The binder covers a broad surface of an FCP1 homology domain-containing protein from a marine metagenome, where strands with hydrophobic side chains lie beside charged loops and flanking helices. The binder is a 91-residue minibinder.

Target sequence: MDGVLVDLMGSIKKHLGTTKLNQGIIDGFFHGEAGTGTEFWAEAGWESGGKQLWRFIKQYKPQILSACPSVCGNDEKVIKGKVLWCRDNLRIQKNQVNIVQRKDKKNFAGKDIILIDDHSKNIREWESAGGTGILHVNTNSTIKQLKGLI

Starting binder: QRPRLDDLLDRVDEVRADARSPGSEERFRQLLAELRELGSEENAERVRQLNAQLLRAYAARSPGGLMIFVSEFSDFDDPESRRRLAEAAAQ

This is the structural model for those sequences.
Amino acid sequence: MDGVLVDLMGSIKKHLGTTKLNQGIIDGFFHGEAGTGTEFWAEAGWESGGKQLWRFIKQYKPQILSACPSVCGNDEKVIKGKVLWCRDNLRIQKNQVNIVQRKDKKNFAGKDIILIDDHSKNIREWESAGGTGILHVNTNSTIKQLKGLI
Amino acid sequence: QRPRLDDLLDRVDEVRADARSPGSEERFRQLLAELRELGSEENAERVRQLNAQLLRAYAARSPGGLMIFVSEFSDFDDPESRRRLAEAAAQ
Repeated sequence: MDGVLVDLMGSIKKHLGTTKLNQGIIDGFFHGEAGTGTEFWAEAGWESGGKQLWRFIKQYKPQILSACPSVCGNDEKVIKGKVLWCRDNLRIQKNQVNIVQRKDKKNFAGKDIILIDDHSKNIREWESAGGTGILHVNTNSTIKQLKGLI
Repeated sequence: QRPRLDDLLDRVDEVRADARSPGSEERFRQLLAELRELGSEENAERVRQLNAQLLRAYAARSPGGLMIFVSEFSDFDDPESRRRLAEAAAQ
């Protein structure tokens, strides 16, 4: 399982026409034309269970907190792609989309503020900053944990 | 410019203290725009932190009082993030 709402690995596999990825292939992708462009990110596919999760949480008017990639020094195109994905798939306003550096995600943490993230380091940093983390493994587990916090 | 930043910081505190009032969201958005235009690398980290604090203040106004942030894409822009993605893809 990778990603919360977006199947990033599946989208990369589809773009490259491969069933196997390793770190070298992934690094090459993110330095290539697609990984540094807009279209790939805007057209990325939903993660399995992502629509179910969104249907449950949208009632709480969640914010998107997404890392701003800087692999090639100019991430404007990637940012645009992520914003377009959220607009087209989530139907949310631009001010609900926060694209920051990964290290800065923890700055949004506070008492009783929840982060759903599939990256354990992000969750640890969020909790160290006083927030409540849910390490996303699958939608059913995430919804169960959310219901326990309500 | 340091005097301008100090003024903006004072205004951030006013907005945070008055977050429930009508019109506070518009003042918040205007303040964010001014913070972004400040443009100093010297103050960039502080500006990012203030932006996060302002968003938290307005998030507390959400219906039902529940504030959720979601990382919709996996992070990939550093070696640890890319290693994590590679490990997930190996399944």

At the start, binder residues 67 to 72 run between target strands and make backbone hydrogen bonds with them, while a following loop and helix reach across the neighbouring surface. Every structure and binding effect described here is computed, not measured.

## Mutant 1: Met67Gln and Phe69Pro

After Met67Gln and Phe69Pro, the binder is predicted to lose affinity relative to the starting design. No reliable pose emerges. Binder Phe69 normally rests against target Leu65, Phe108, Ile113 and Trp126, and its backbone bonds to Ile114 and Ile116. Proline lacks both the aromatic ring and the backbone NH, making it the likelier culprit, though neither swap is tested alone.

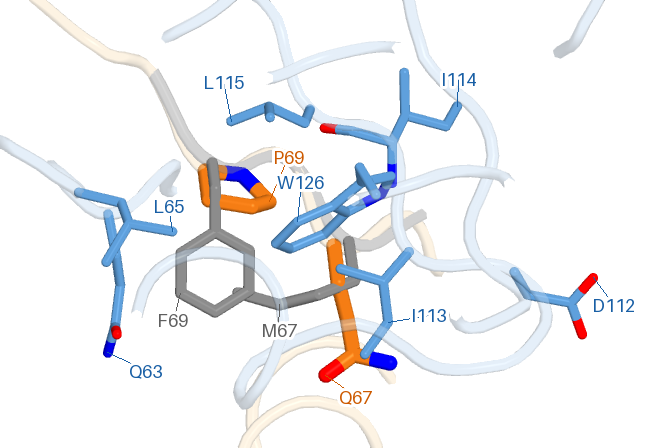
Phe69Pro and Met67Gln near target Leu65, Ile113, Ile114 and Trp126, with old side chains gray, new ones orange and target residues blue. Each close-up shows one of several predicted models, with close polar atoms joined by dashes; the description keeps to bonds found in a majority of the models.

## Mutant 2: Gly39Tyr and Phe73Ser

The Gly39Tyr and Phe73Ser mutant is predicted to bind more avidly than the starting design, and becomes the best design so far. Tyr39 hydrogen-bonds to target Asn107, where glycine made no lasting contact. Ser73 gives up phenylalanine's packing against target Trp41, Ala44 and Trp85, but keeps Val6 and hydrogen-bonds to Lys82. Either swap could explain the gain.

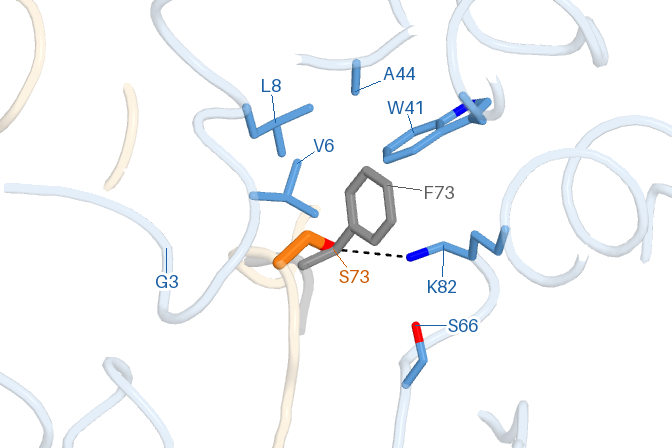
Phe73Ser beside target Val6, Trp41, Ala44 and Lys82.

## Mutant 3: Arg29Lys, Arg36Asn, Arg84Tyr and Gln91Asn

There is reason to expect that Arg29Lys, Arg36Asn, Arg84Tyr and Gln91Asn together weaken binding. The mutant's placement is uncertain. Beforehand, binder Arg29 touches target Asn95, Arg36 hydrogen-bonds to Asn98, and Arg84 to Asp118 and His119, while binder Gln91 has no regular partner. Losing the arginines' reach may matter, but the blame cannot be divided.

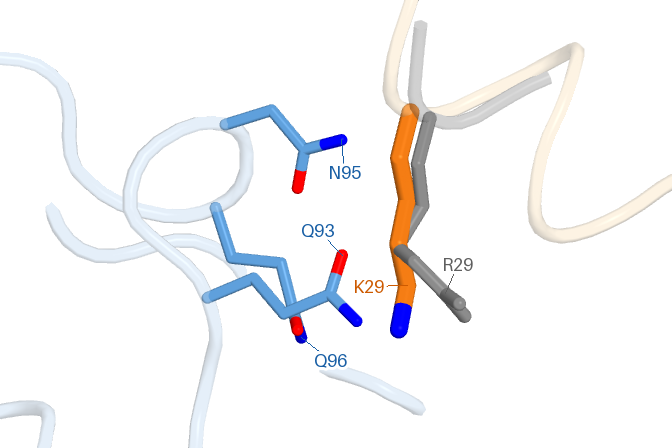
Arg29Lys, laid onto the earlier design's pose, near target Gln93, Asn95 and Gln96.

## Mutant 4: Ser74Tyr

Here's the takeaway for Ser74Tyr: predicted binding deteriorates sharply. Binder Ser74 hydrogen-bonds to target Asp118 and the backbone of Gly3. The mutant yields no trustworthy pose, but a large ring probably cannot fit where a small hydroxyl makes these bonds.

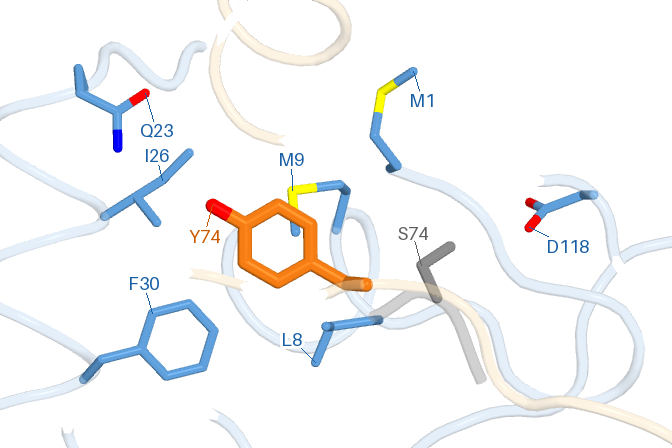
Ser74Tyr among target Leu8, Met9, Phe30 and Asp118.

## Mutant 5: Arg82Lys and Arg83Met

Arg82Lys with Arg83Met is a predicted loss for binding. In the binder's last helix, Arg82 lies against target Ile26 and forms a salt bridge with Asp27, whereas Arg83 only grazes Gln23. Without a dependable model of the mutant complex, the contacts cannot tell us which swap hurts.

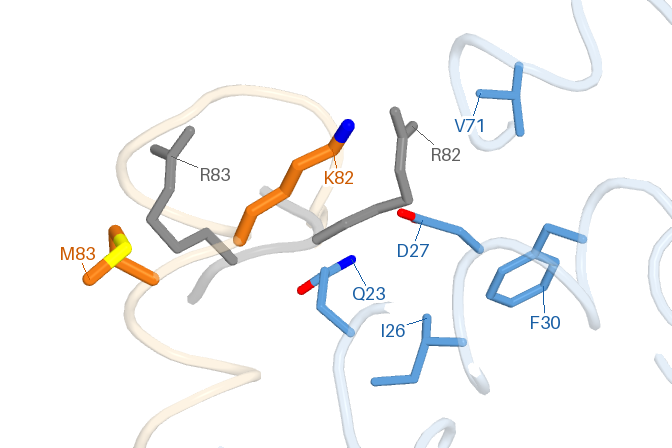
Arg82Lys and Arg83Met near target Gln23, Ile26 and Asp27.

## Mutant 6: Arg29Asp, Ala52Met, Glu72Leu and Phe76Ala

Compared with the best design so far, the mutant with Arg29Asp, Ala52Met, Glu72Leu and Phe76Ala ranks higher for predicted binding, and all four swaps are kept. Leu72 retains its backbone bonds to target Leu5 and Val6, and trades glutamate's polar links to Ser66 and Lys82 for packing against Lys82, Trp85 and Cys86. A hydrophobic side chain plausibly suits this largely greasy pocket.

Meanwhile, Asp29 forms a salt bridge with target Lys61, Met52 reaches Ile113 more fully, and Ala76 keeps Phe30 but loses Trp41 and Pro69. Binder Tyr39 also leaves target Asn107. The credit belongs to the set.

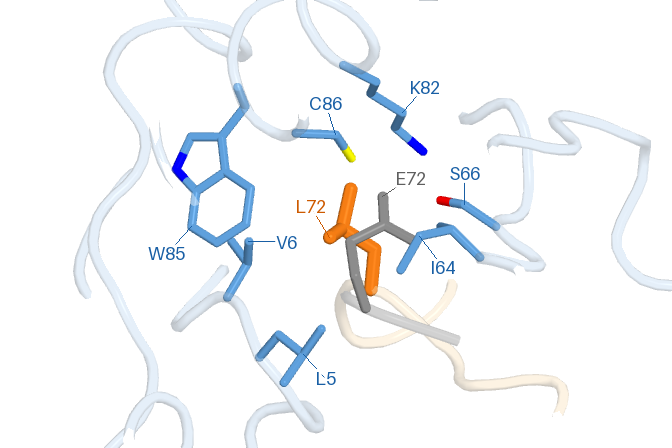
Glu72Leu among target Leu5, Val6, Lys82, Trp85 and Cys86.

## Mutant 7: Gly64Tyr

After Gly64Tyr, the binder is expected to have lower affinity than the best design so far. The new ring settles against target Tyr60, which glycine only brushed, but binder Leu66 loses target Tyr60 and Leu146. The tyrosine may simply displace its neighbour, or this loop may need glycine's flexibility.

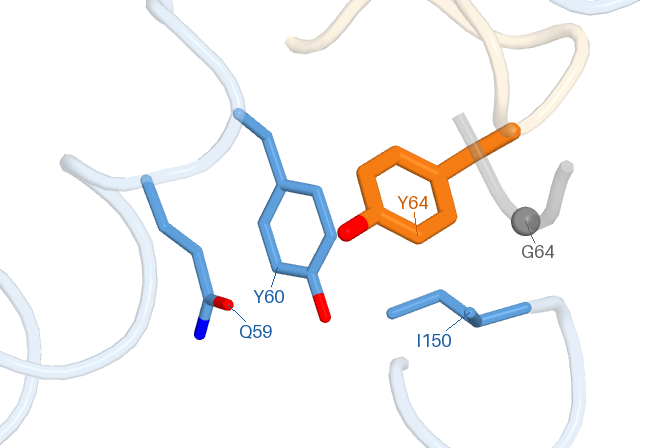
Gly64Tyr near target Gln59, Tyr60 and Ile150.

## Mutant 8: Glu25Ala and Val70His

The Glu25Ala and Val70His mutant is expected to bind far less avidly than the best design so far. Ala25 loses glutamate's salt bridge to target Lys61. His70 keeps the strand's backbone bonds and even adds contact with target Leu53, but puts a polar ring among Val4, Leu5, Ile57 and Ile116. Burying it there is probably costly, though the lost salt bridge may contribute.

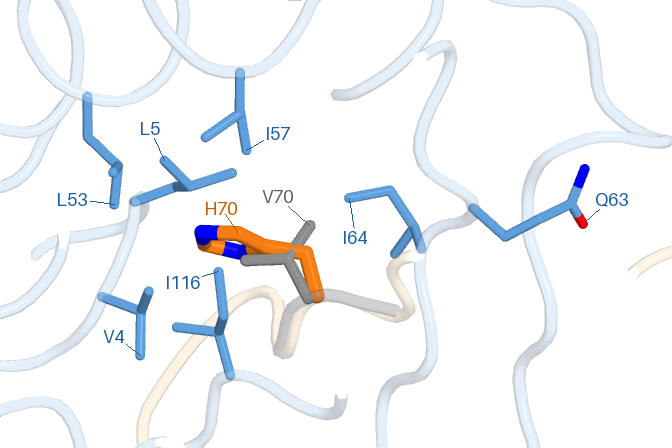
Val70His among target Val4, Leu5, Leu53, Ile57 and Ile116.

## Mutant 9: Arg48Ile

There is reason to expect that Arg48Ile strengthens binding, and this mutant becomes the best design so far. In the binder's third helix, arginine touches target Asn107, while isoleucine also reaches Phe108, a natural partner for a branched hydrocarbon. Binder Tyr39 now engages target Val100 and the Gln101 backbone too, so part of the benefit may be indirect.

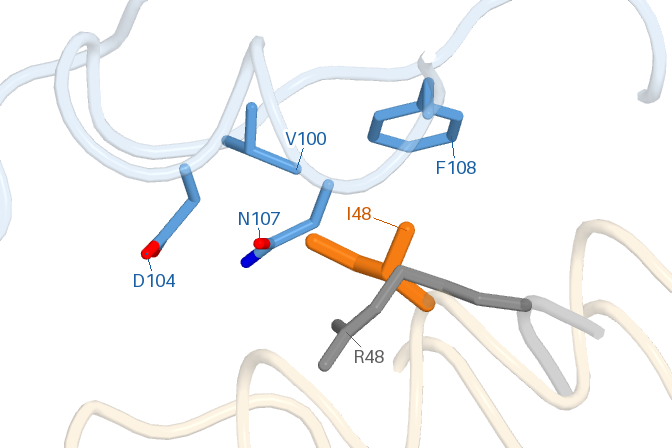
Arg48Ile near target Val100, Asp104, Asn107 and Phe108.

## Mutant 10: Arg82Lys

Here's the takeaway for Arg82Lys alone: predicted binding holds steady, and the swap is not kept. Lysine moves to target Gln23, abandoning arginine's contacts with Ile26 and Phe30 and its salt bridge to Asp27. That bridge therefore looks dispensable here. This casts suspicion on Arg83Met in mutant 5, although the surrounding design has since changed.

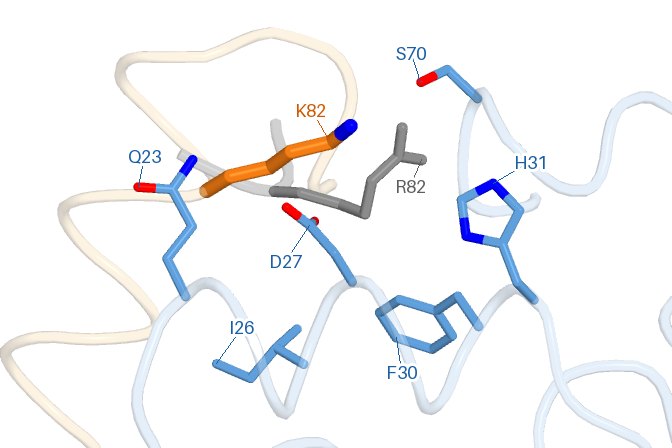
Arg82Lys near target Gln23, Ile26, Asp27 and Phe30.

## Mutant 11: Met67Lys and Ser71Asn

Met67Lys with Ser71Asn is a predicted gain for binding, and both swaps carry forward. Asn71 keeps serine's backbone bond to target Ile116 and adds hydrogen bonds to Lys105, Asp117 and Asp118. An amide both donates and accepts, which suits this mix of charges. Lys67 keeps its backbone bond to target Ile114 but loses methionine's packing on Ile113. Asn71 is the more apparent explanation, though it is not isolated.

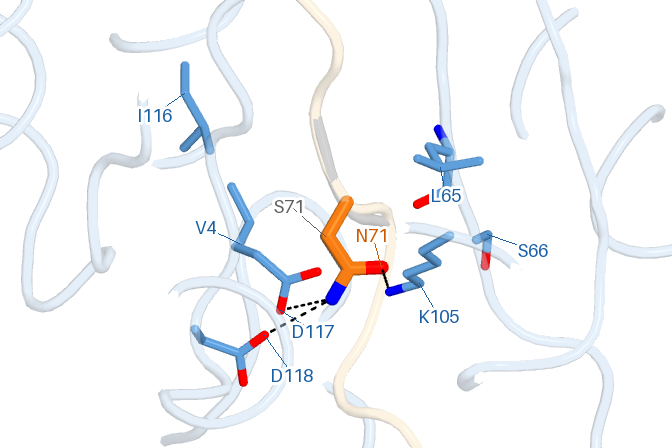
Ser71Asn beside target Lys105, Ile116, Asp117 and Asp118.

## Mutant 12: Tyr39Thr

Set against the best design so far, the Tyr39Thr mutant ranks far lower for predicted binding. Binder Tyr39 lies on target Val100 and Asp104, hydrogen-bonding to Asp104 and the Gln101 backbone. Threonine holds none of these contacts. It also has a hydroxyl, but apparently lacks the length and flat surface this site rewards.

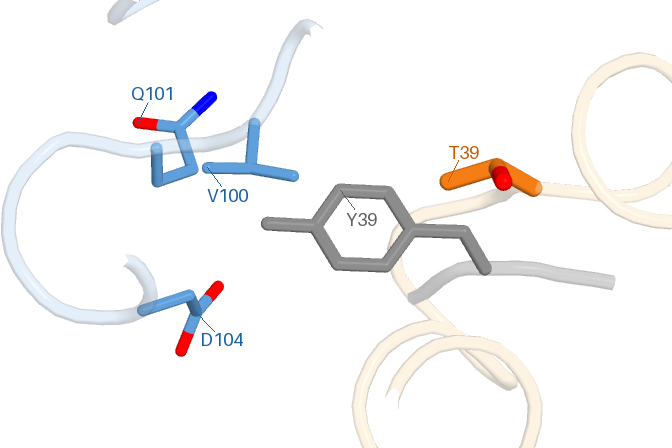
Tyr39Thr near target Val100, Gln101 and Asp104.

## Mutant 13: Asn51Arg and Gly65Lys

After Asn51Arg and Gly65Lys, the binder is predicted to show a large loss in affinity relative to the best design so far. Asn51 only skims the target, while Arg51 hydrogen-bonds to target Asn98 and the Val97 backbone, which binder Arg36 releases. Lys65 makes glancing contact with target Tyr60, where glycine had no partner. These contacts do not explain so large a drop.

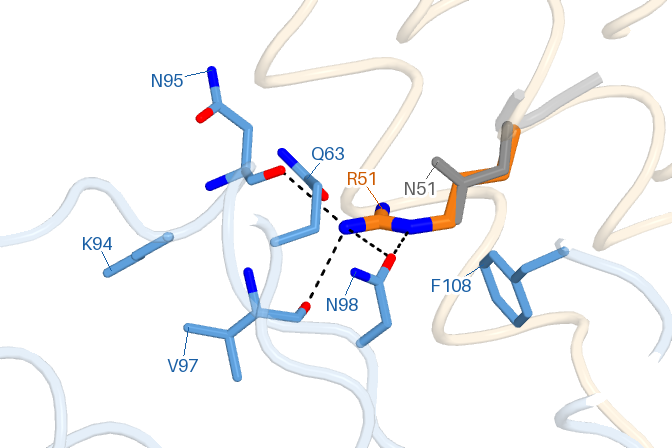
Asn51Arg near target Asn95, Val97, Asn98 and Phe108.

## Mutant 14: Asn51Arg and Glu80Asp

The Asn51Arg and Glu80Asp mutant is predicted to bind about as well as the best design so far, which stays unchanged. Arg51 now bonds to target Asn98 and the Asn95 backbone. The shorter Asp80 loses glutamate's salt bridge to target Lys121. Either both effects are small or they cancel.

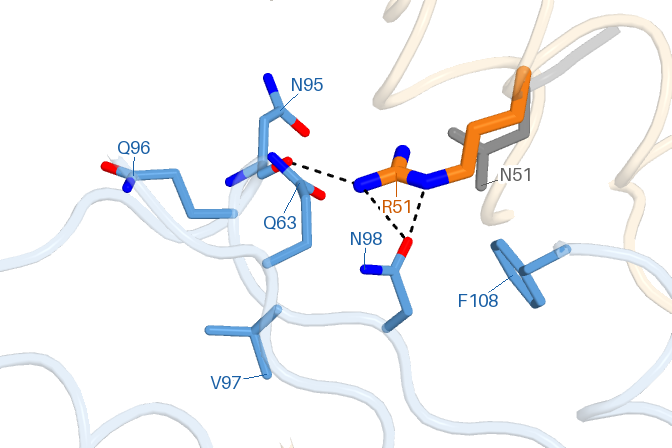
Asn51Arg beside target Asn95, Gln96, Val97 and Asn98.

## Mutant 15: Asn51Arg

There is reason to expect that Asn51Arg alone makes binding neither stronger nor weaker, and it is not adopted. Arg51 again bonds to target Asn95 and Asn98, but binder Arg36 loses target Val97 and sits near the like-charged Lys94, perhaps offsetting the new bonds. By comparison, Glu80Asp looks harmless, and Gly65Lys becomes the probable cause of mutant 13's drop, possibly by restricting the loop before the binder's strand.

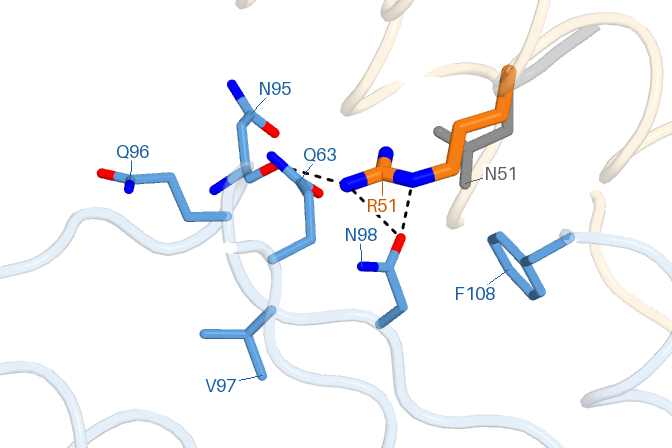
Asn51Arg near target Gln63, Asn95, Asn98 and Phe108.

## Mutant 16: Ile48Arg and Asn51Arg

Here's the takeaway for Ile48Arg with Asn51Arg: predicted binding deteriorates greatly. Arg51 bonds to target Val97 and Asn98, but Arg48 loses isoleucine's contact with Phe108 and scarcely reaches Asn107. Binder Tyr39 also lets go of target Val100 and Gln101. Since Asn51Arg alone is neutral, the reversal at 48 is the likely cause, mirroring mutant 9.

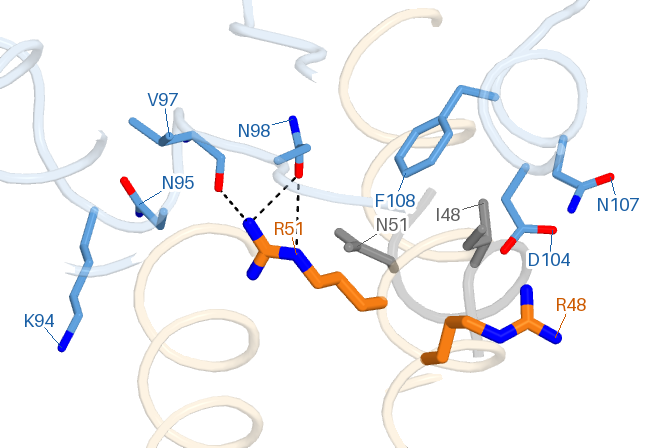
Ile48Arg and Asn51Arg near target Val97, Asn98, Asn107 and Phe108.

## Mutant 17: Tyr58Arg and Asp77Gly

Tyr58Arg with Asp77Gly is a predicted loss for binding, so neither is kept. Binder Asp77 sits against target Cys68, Pro69 and Arg102 and hydrogen-bonds to the Arg102 backbone, whereas glycine makes only light contact with Pro69 and Val71. Arg58 just brushes target Asn95, and Tyr58 had no consistent partner. Losing Asp77 is the plainer explanation, but it is not tested separately.

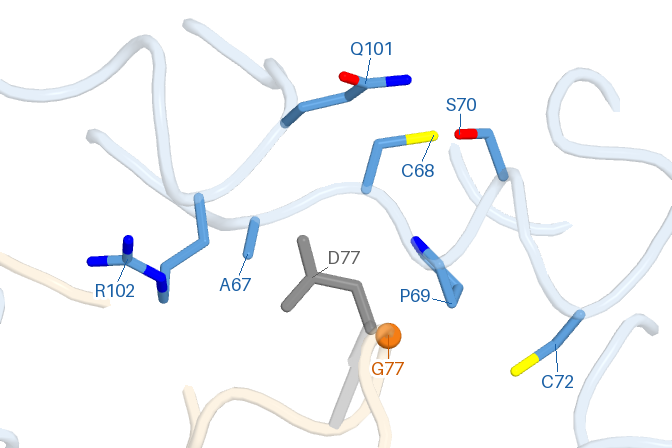
Asp77Gly near target Cys68, Pro69 and Arg102.

## What this target wants

The best design overall is mutant 11, which is predicted to bind far better than the start, with a confidently modelled interface. It carries Arg29Asp, Gly39Tyr, Arg48Ile, Ala52Met, Met67Lys, Ser71Asn, Glu72Leu, Phe73Ser and Phe76Ala.

Final binder: QRPRLDDLLDRVDEVRADARSPGSEERFDQLLAELRELYSEENAERVIQLNMQLLRAYAARSPGGLKIFVNLSSDADDPESRRRLAEAAAQ

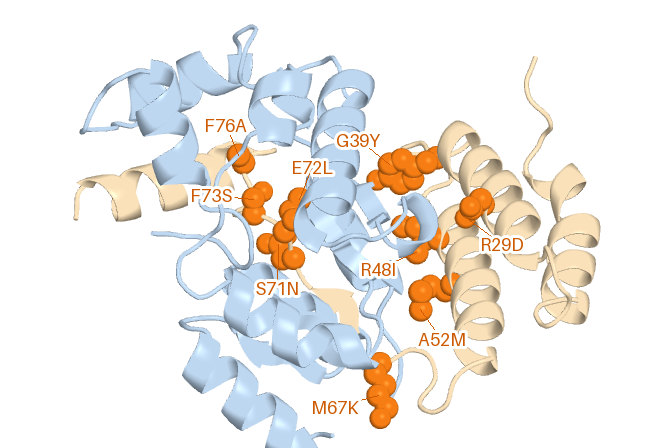
The whole final complex, with the target pale blue, the binder pale orange and side chains that differ from the start as orange spheres.

The predictions favor a binder strand that pairs with the target's backbone and fills the adjoining hydrophobic sites with Ile68, Phe69, Val70 and Leu72. At the charged cluster of target Lys105, Asp117 and Asp118, they favor compact hydrogen-bonding side chains, as in binder Asn71 and Ser74, with Asp77 nearby against target Arg102. The clearest single-swap evidence supports binder Ser74, a hydrophobic Ile48 against target Phe108, and a long aromatic Tyr39 reaching target Val100 and Asp104.

Binder positions 51, 80 and 82 tolerate the swaps tried, so gaining or losing a polar contact need not shift predicted binding. The predictions argue against bulk at binder position 74, a short side chain at 39, arginine at 48 and tyrosine in place of Gly64. Less directly, they also discourage lysine at 65, proline in the strand and a polar ring at 70.